# Designing a minibinder for a Hyphomicrobiales plasmid stabilization protein

The target is a plasmid stabilization protein from Hyphomicrobiales.

Target sequence: MRSIRVSRTFNDQLNALLAYGEERFGRAVAEEKKTLVYAIIRDHLAWFPASHIRDPELGLHFYPVTHTPFTLVYDFDEAELRIHFVLHQRADRGSLDPGDVAW

Starting binder sequence: QSYYELWGSPVTVRILEITFKGKKYRNPIYHPSPKEERVLKALEKWLKEQGNSMKVLEAKSVEEAKKKAPSLKNADPELLAYLKKLYNQ

Every structure and verdict here comes from computation, and no affinity has been measured.

## Design 1: V11R/K84L

Binder loop residue V11 rests against target E32 and L36, while K84, in the fourth helix, grazes target F48. What happens with arginine at 11 and leucine at 84?

Prediction: A large loss, so the starting binder remains the incumbent, the best design so far. No reliable bound arrangement emerges. Arginine may be too long and polar to sit beside target L36, although K84L could also contribute.

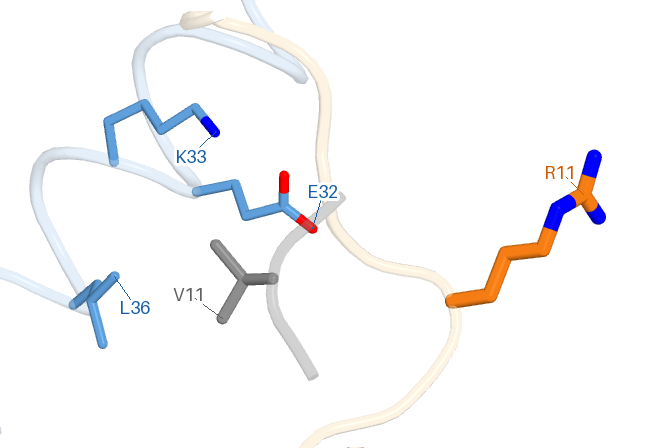
V11R overlaid on the earlier pose, with the old side chain gray, the new one orange and target E32, K33 and L36 blue. Dashes in these pictures mark polar contacts in a single prediction; the text follows the consensus of the predictions, so the two can differ.

## Design 2: Y30K/S71V

Binder Y30 lies on target L36, A39 and I40 and hydrogen-bonds to D43. Binder S71 brushes target W47. Do lysine and valine suit these loop positions?

Prediction: Binding is expected to be far weaker, and the incumbent stays. The binder cannot be placed with confidence. Lysine could pair with target D43, but probably cannot replace a ring's broad coverage of the nonpolar patch.

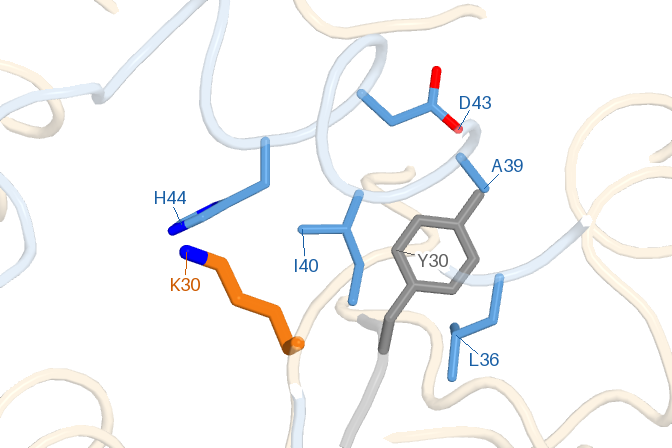
Y30K overlaid on the earlier pose near target L36, A39, I40 and D43.

## Design 3: P32D/E63S

Binder loop residue P32 has no consistent target contact, and E63, in the third helix, just reaches target T35. What do aspartate and serine bring?

Prediction: The pair is predicted to improve binding and becomes the incumbent. Binder D32 lightly touches target T66 and H67, while S63 makes no lasting contact. Nearby, binder P28 meets target D43, the Y30 backbone hydrogen-bonds to target T66, and H31 bonds to target Y63. Removing proline's backbone constraint may let the loop settle.

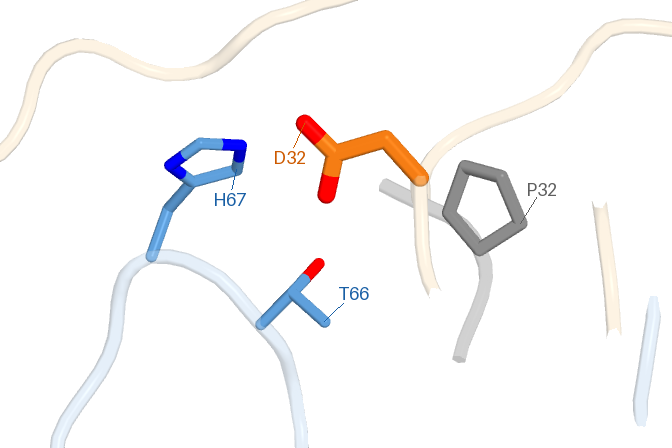
P32D beside target T66 and H67.

## Design 4: N27A/V62I

Binder N27, in the second strand, skims target D43, and third-helix V62 leans on target T35 and L36. Does shrinking one and enlarging the other matter?

Prediction: Modelled binding is about the same, and neither change is kept. Binder A27 has no stable contact, I62 keeps valine's partners, and H31 loses its bond to target Y63. Isoleucine's extra carbon seems to find little new surface.

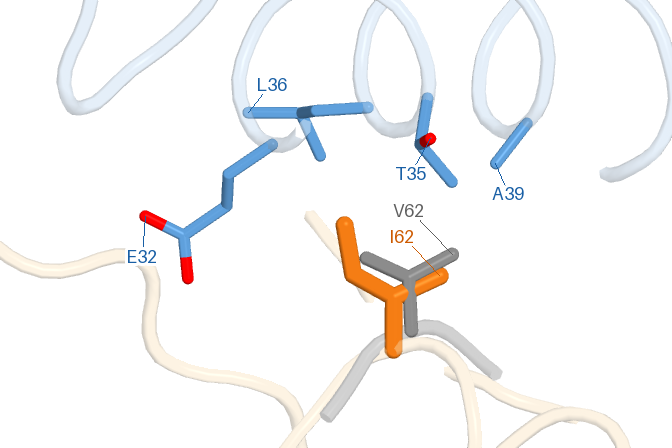
V62I near target E32, T35, L36 and A39.

## Design 5: Y3F/Y87F

In the binder's first helix, Y3 contacts target Y20, P69, H88 and R90. In its fourth, Y87 contacts target H44, F48 and S51. What if both tyrosines lose their hydroxyls?

Prediction: The design is inferior by the score and is set aside. Binder F3 keeps its partners and adds a backbone hydrogen bond to target Q89, but F87 retains only target F48. Binder N88 picks up target F48 and A50, while the contacts that P28, Y30 and H31 gained in design 3 disappear. The hydroxyl at 87 may suit the polar rim of this patch.

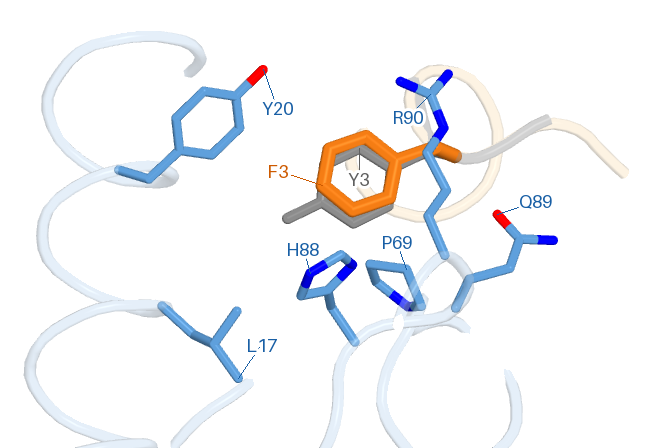
Y3F among target Y20, P69, H88, Q89 and R90.

## Design 6: P28S/Y87R

Binder P28, in the second strand, sits against target D43, and Y87 spans target H44, F48 and S51. How do serine and arginine fare there?

Prediction: A large predicted loss leaves the incumbent in place. There is no dependable complex to inspect. Losing proline's stiffness, the ring beside target F48, or both could be responsible.

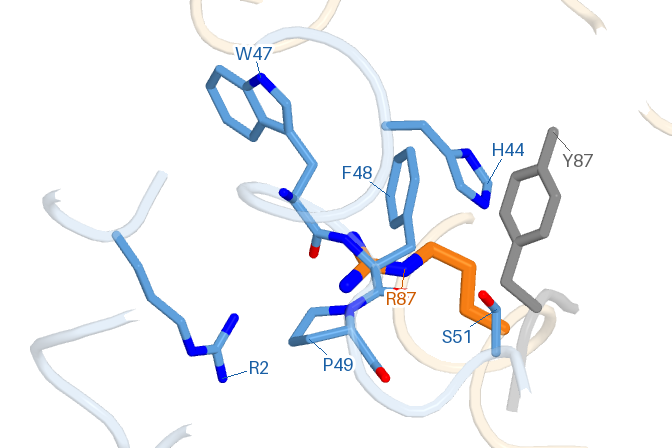
Y87R overlaid on the earlier pose near target H44, W47, F48 and S51.

## Design 7: V11K/Y87N

Binder V11 touches target E32 and L36, and Y87 touches target H44, F48 and S51. What follows from lysine at 11 and asparagine at 87?

Prediction: Computed binding is much weaker, and both changes are dropped. The binder finds no convincing placement. Each change echoes an earlier loss, suggesting that 11 dislikes long cations and 87 prefers tyrosine, though neither effect is isolated.

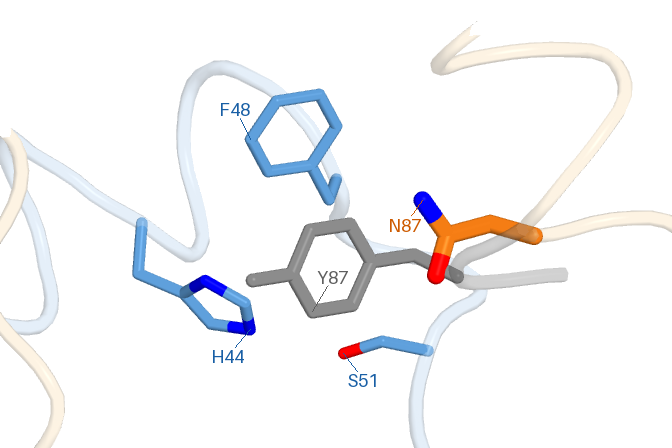
Y87N overlaid on the earlier pose beside target H44, F48 and S51.

## Design 8: N27Y/S71V

Binder N27 and S71 make only glancing contact with target D43 and W47, respectively. What do the bulkier tyrosine and valine do?

Prediction: The design roughly ties with the incumbent, which stays. Binder Y27 hydrogen-bonds to target H44 and the D43 backbone and meets F48. Binder V71 reaches target D43 and W47, and L80 gains target F48. Loss of the binder's Y30 backbone bond to target T66 may offset these additions. Since S71V is tolerated here, Y30K is the likelier culprit in design 2.

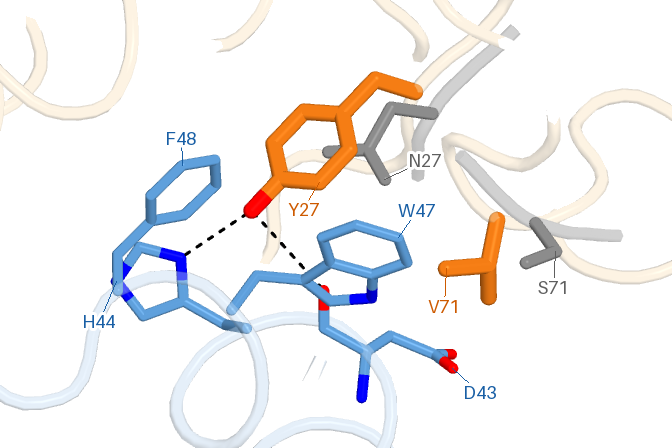
N27Y/S71V with target D43, H44, W47 and F48.

## Design 9: H31N/K84E

Binder loop residue H31 hydrogen-bonds to target Y63 and rests on T66, while binder K84 grazes target F48. How does a smaller residue at 31 combine with reversed charge at 84?

Prediction: Predicted binding is stronger, and both changes carry forward. Binder N31 keeps the bond to target Y63 without leaning on T66, and binder E84 lies against target F48. A compact amide may fit the loop more easily, or the closer contact at 84 may help.

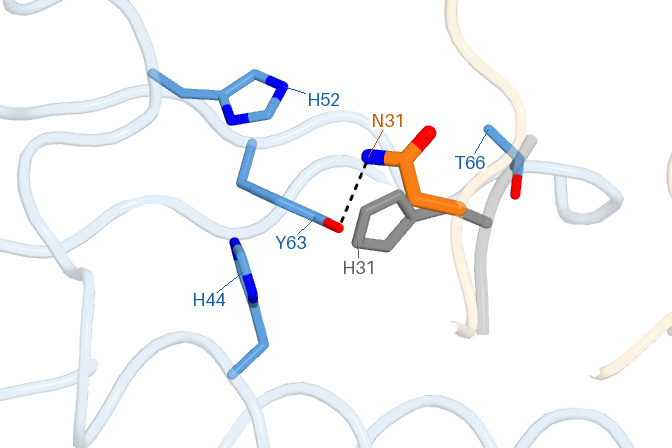
H31N near target H44, H52, Y63 and T66.

## Design 10: D32A/L72I

In the incumbent, D32 now hydrogen-bonds to target H67, and loop residue L72 nestles against target W47 and F48. Can alanine and isoleucine take their places?

Prediction: The changes are predicted to impair binding and are discarded. Neither new residue holds a target contact. Binder K73 reaches target W47, but P28 and Y30 stop packing against target D43. Alanine has no side-chain hydrogen bond to offer, and isoleucine's branch near the backbone may fit poorly.

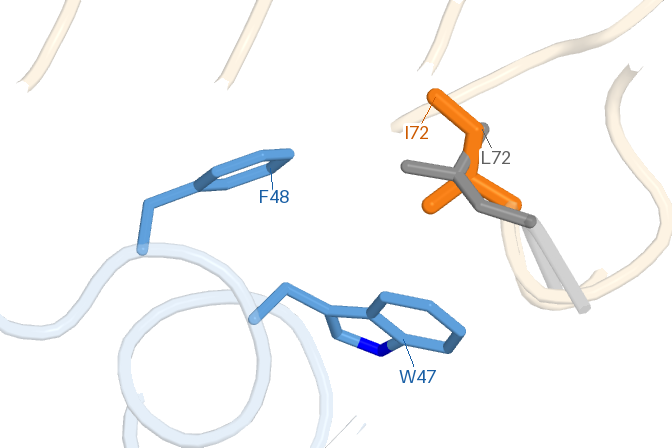
L72I beside target W47 and F48.

## Design 11: T12S/K66Q

Binder loop residue T12 hydrogen-bonds to target H67. Third-helix K66 forms a salt bridge with target D43 but also approaches the positive R42. What is the net effect of serine and glutamine?

Prediction: A predicted gain makes this the incumbent. Binder S12 only brushes target H67, while Q66 hydrogen-bonds to target D43. Neutral glutamine plausibly preserves a polar contact while relieving repulsion from target R42, though T12S may share the credit.

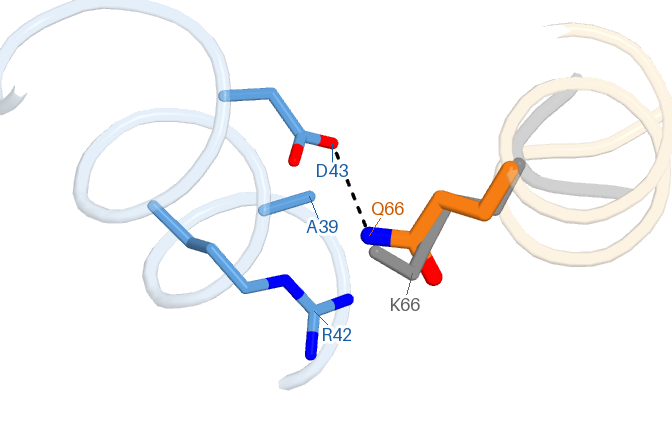
K66Q near target A39, R42 and D43.

## Design 12: D32E/K73Y

Binder D32 bonds to target H67, and loop residue K73 skims target W47. What comes of a longer acid and a new ring?

Prediction: Binding is modelled as weaker, so the incumbent stands. Binder E32 keeps the bond and touches target T66, and Y73 lies on target W47. However, binder L6 leaves target H67, and Y30 loses its backbone bond to target T66. The longer acid may nudge the loop out of position.

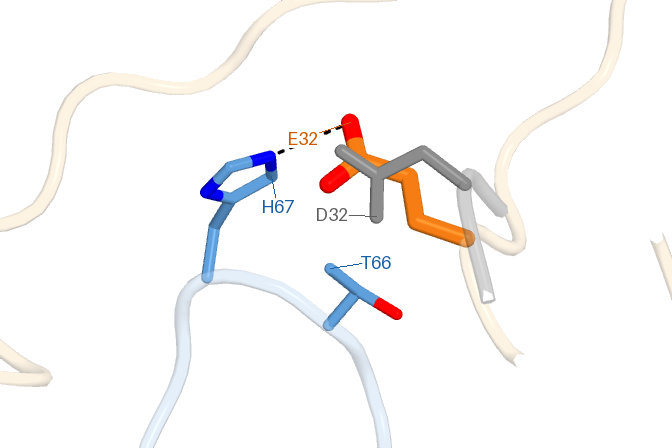
D32E next to target T66 and H67.

## Design 13: D32T/L72I

Binder D32 bonds to target H67, and L72 contacts target W47 and F48. What if isoleucine at 72 is paired with threonine, which can hydrogen-bond, at 32?

Prediction: The pair is far inferior by the score and is dropped. Binder T32 touches target T66 without bonding to H67, and binder I72 again disengages. Binder K73 gains target W47, but Y3, L6 and P28 each lose a contact. Aspartate's shape and charge seem to suit 32, although every replacement comes with a second change.

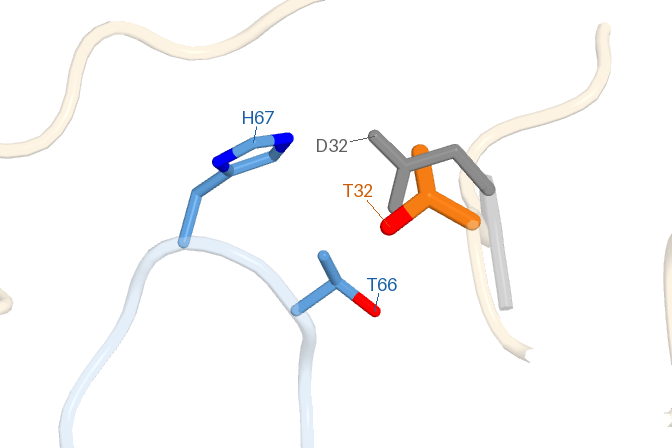
D32T alongside target T66 and H67.

## Design 14: W7D/Q66E

Binder W7, in the first helix, is surrounded by target L17, L18, Y20, G21, F25, K33, P69 and F70. Binder Q66 bonds to target D43. How do acids behave at both sites?

Prediction: They are predicted to impair binding severely, and neither is kept. Binder D7 merely grazes target F25, V29 and K33. Binder L6 takes over some of tryptophan's partners, while Y3 loses much of its packing. A salt bridge from binder E66 to target R42 apparently cannot make up for removing a large ring from a nonpolar pocket.

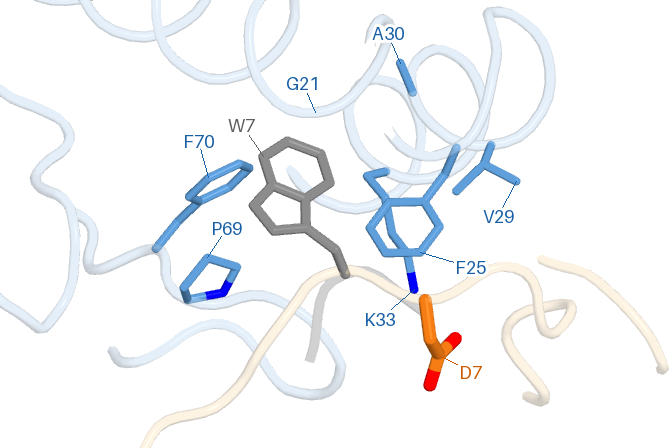
W7D among target F25, V29, K33, P69 and F70.

## Design 15: S71F/Y87H

Binder S71 scarcely reaches target W47, while Y87 covers target H44, F48 and S51. What happens with phenylalanine and histidine?

Prediction: A predicted loss keeps the incumbent unchanged. Binder F71 meets target W47 and F48, and H87 retains tyrosine's partners. These local contacts do not explain the result. The cost may lie elsewhere, as binder L6 parts from target H67 and Q66 loses its bond to target D43.

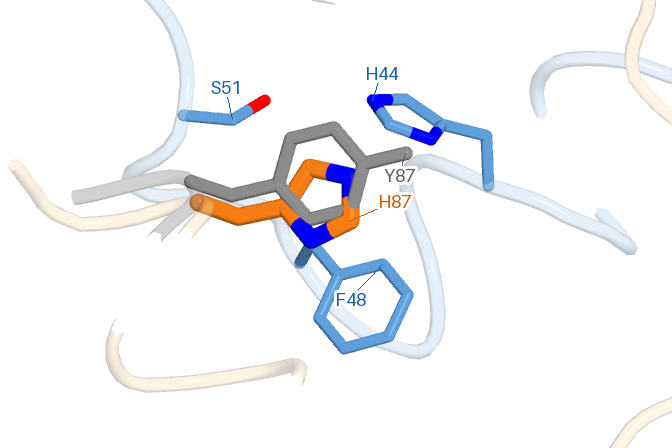
Y87H beside target H44, F48 and S51.

## Design 16: L6W/Y30N

In the binder's first helix, L6 touches target H67, T68 and P69 and makes a backbone bond to K33. Binder Y30 covers target L36, A39, I40 and D43, bonding to D43 and T66. What if 6 gains an aromatic side chain and 30 gives one up?

Prediction: Predicted binding is far weaker, and the incumbent remains. The binder shifts, with W6 adding packing against target K33 and F70. Binder N30 abandons tyrosine's nonpolar patch for hydrogen bonds with target Y63, P64 and T66. Other contacts form, but binder S9 loses its bonds to target K33 and H67. As in design 2, the ring at 30 looks like an anchor, though bulk at 6 may also drive the shift.

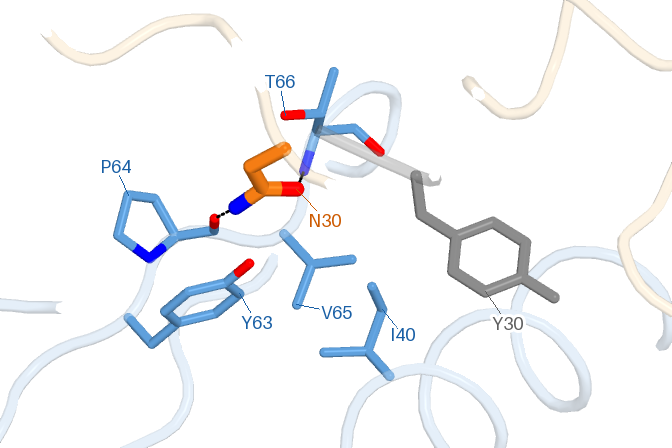
Y30N near target I40, Y63, P64, V65 and T66, with the old binder overlaid on the new pose.

## Design 17: Y3F/E84D

Binder Y3 contacts target Y20, P69, H88 and R90, with a backbone bond to Q89. Binder E84 rests on target F48. Does trimming both side chains make a difference?

Prediction: Computed binding is essentially unchanged, and the incumbent is retained. Binder F3 loses only target R90, and D84 still meets target F48. The hydroxyl at 3 appears dispensable, which points toward Y87F as the liability in design 5.

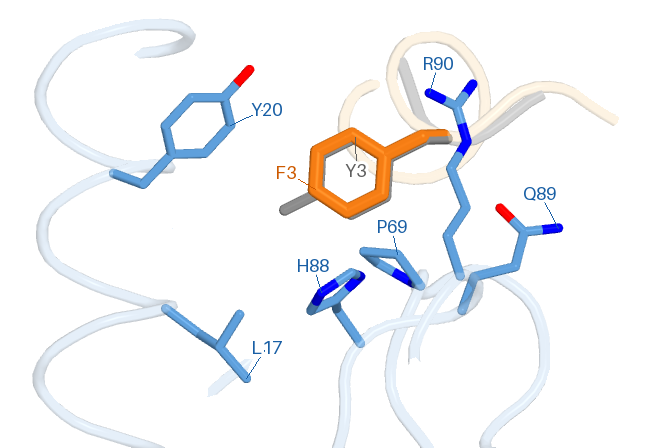
Y3F near target Y20, P69, H88, Q89 and R90.

## Design 18: L80Y/L83V

In the binder's fourth helix, L80 touches target W47 and L83 touches target F48. What results from enlarging the first and shrinking the second?

Prediction: The design is inferior by the score, so both leucines stay. Binder Y80 contacts both target rings and bonds to the W47 backbone, while V83 keeps target F48. Elsewhere, binder Y3 and Y30 lose backbone bonds and L6 leaves target H67. Repacking this helix may disturb the rest of the interface.

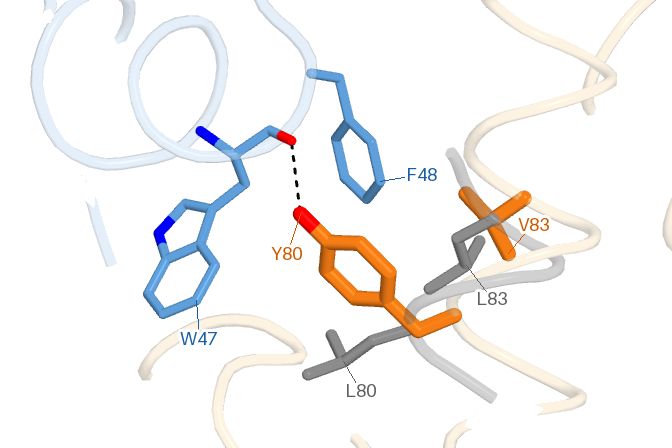
L80Y/L83V against target W47 and F48.

## Design 19: N27I/A69G

Binder N27 lightly touches target D43, and loop residue A69 has no persistent target contact. What do isoleucine and glycine do here?

Prediction: The design is superior by the score and becomes the incumbent. Binder I27 holds no contact, and G69 just brushes target R42 and D43. Binder V11 gains target K33, and Q66 trades its bond to target D43 for a backbone bond to R42 and contact with T35. Binder Y3 and L6 each lose a contact. The contacts offer no clear explanation, though glycine's flexibility may help the loop adjust.

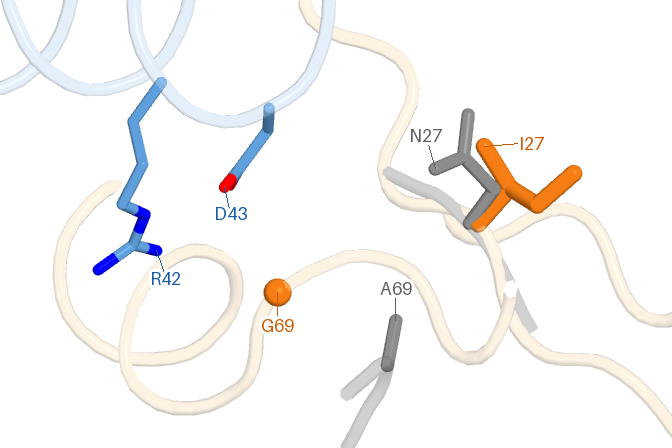
N27I/A69G near target R42 and D43, with the old binder overlaid on the new pose.

## The resulting binder

The best design overall is design 19: QSYYELWGSPVSVRILEITFKGKKYRIPIYNDSPKEERVLKALEKWLKEQGNSMKVLEAKSVSEAQKKGPSLKNADPELLAYLEKLYNQ

It carries T12S/N27I/H31N/P32D/E63S/K66Q/A69G/K84E. Its interface is confidently modelled, and its predicted binding is far stronger than the starting binder's.

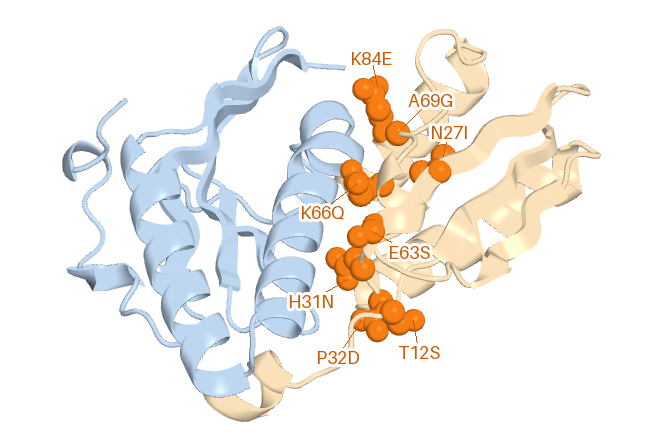
The final complex, with the target pale blue, the binder pale orange and side chains that differ from the start as orange spheres.

## What this target wants from a binder

The predictions favor aromatic anchors: binder W7 in the pocket around target F25, P69 and F70, Y30 across target L36, A39 and I40, and Y87 beside target H44, F48 and S51. Binder position 3 appears to accept tyrosine or phenylalanine. Aliphatic residues complete the packing, with binder L6 on target P69, V11 on target L36, and L72, L80 and L83 around target W47 and F48.

At the polar sites, the predictions favor a small amide at binder 31 facing target Y63, aspartate at 32 facing target T66 and H67, and a neutral polar residue at 66 beside the opposite charges of target R42 and D43. These preferences are inferred from paired changes.

The predictions disfavor replacing the anchors with charged or small polar residues, placing a long cation at binder 11, or using isoleucine at 72. Extra rings near target W47 and F48 add local contacts but come with losses elsewhere and no predicted gain. The favored designs keep the anchors and adjust the residues around them.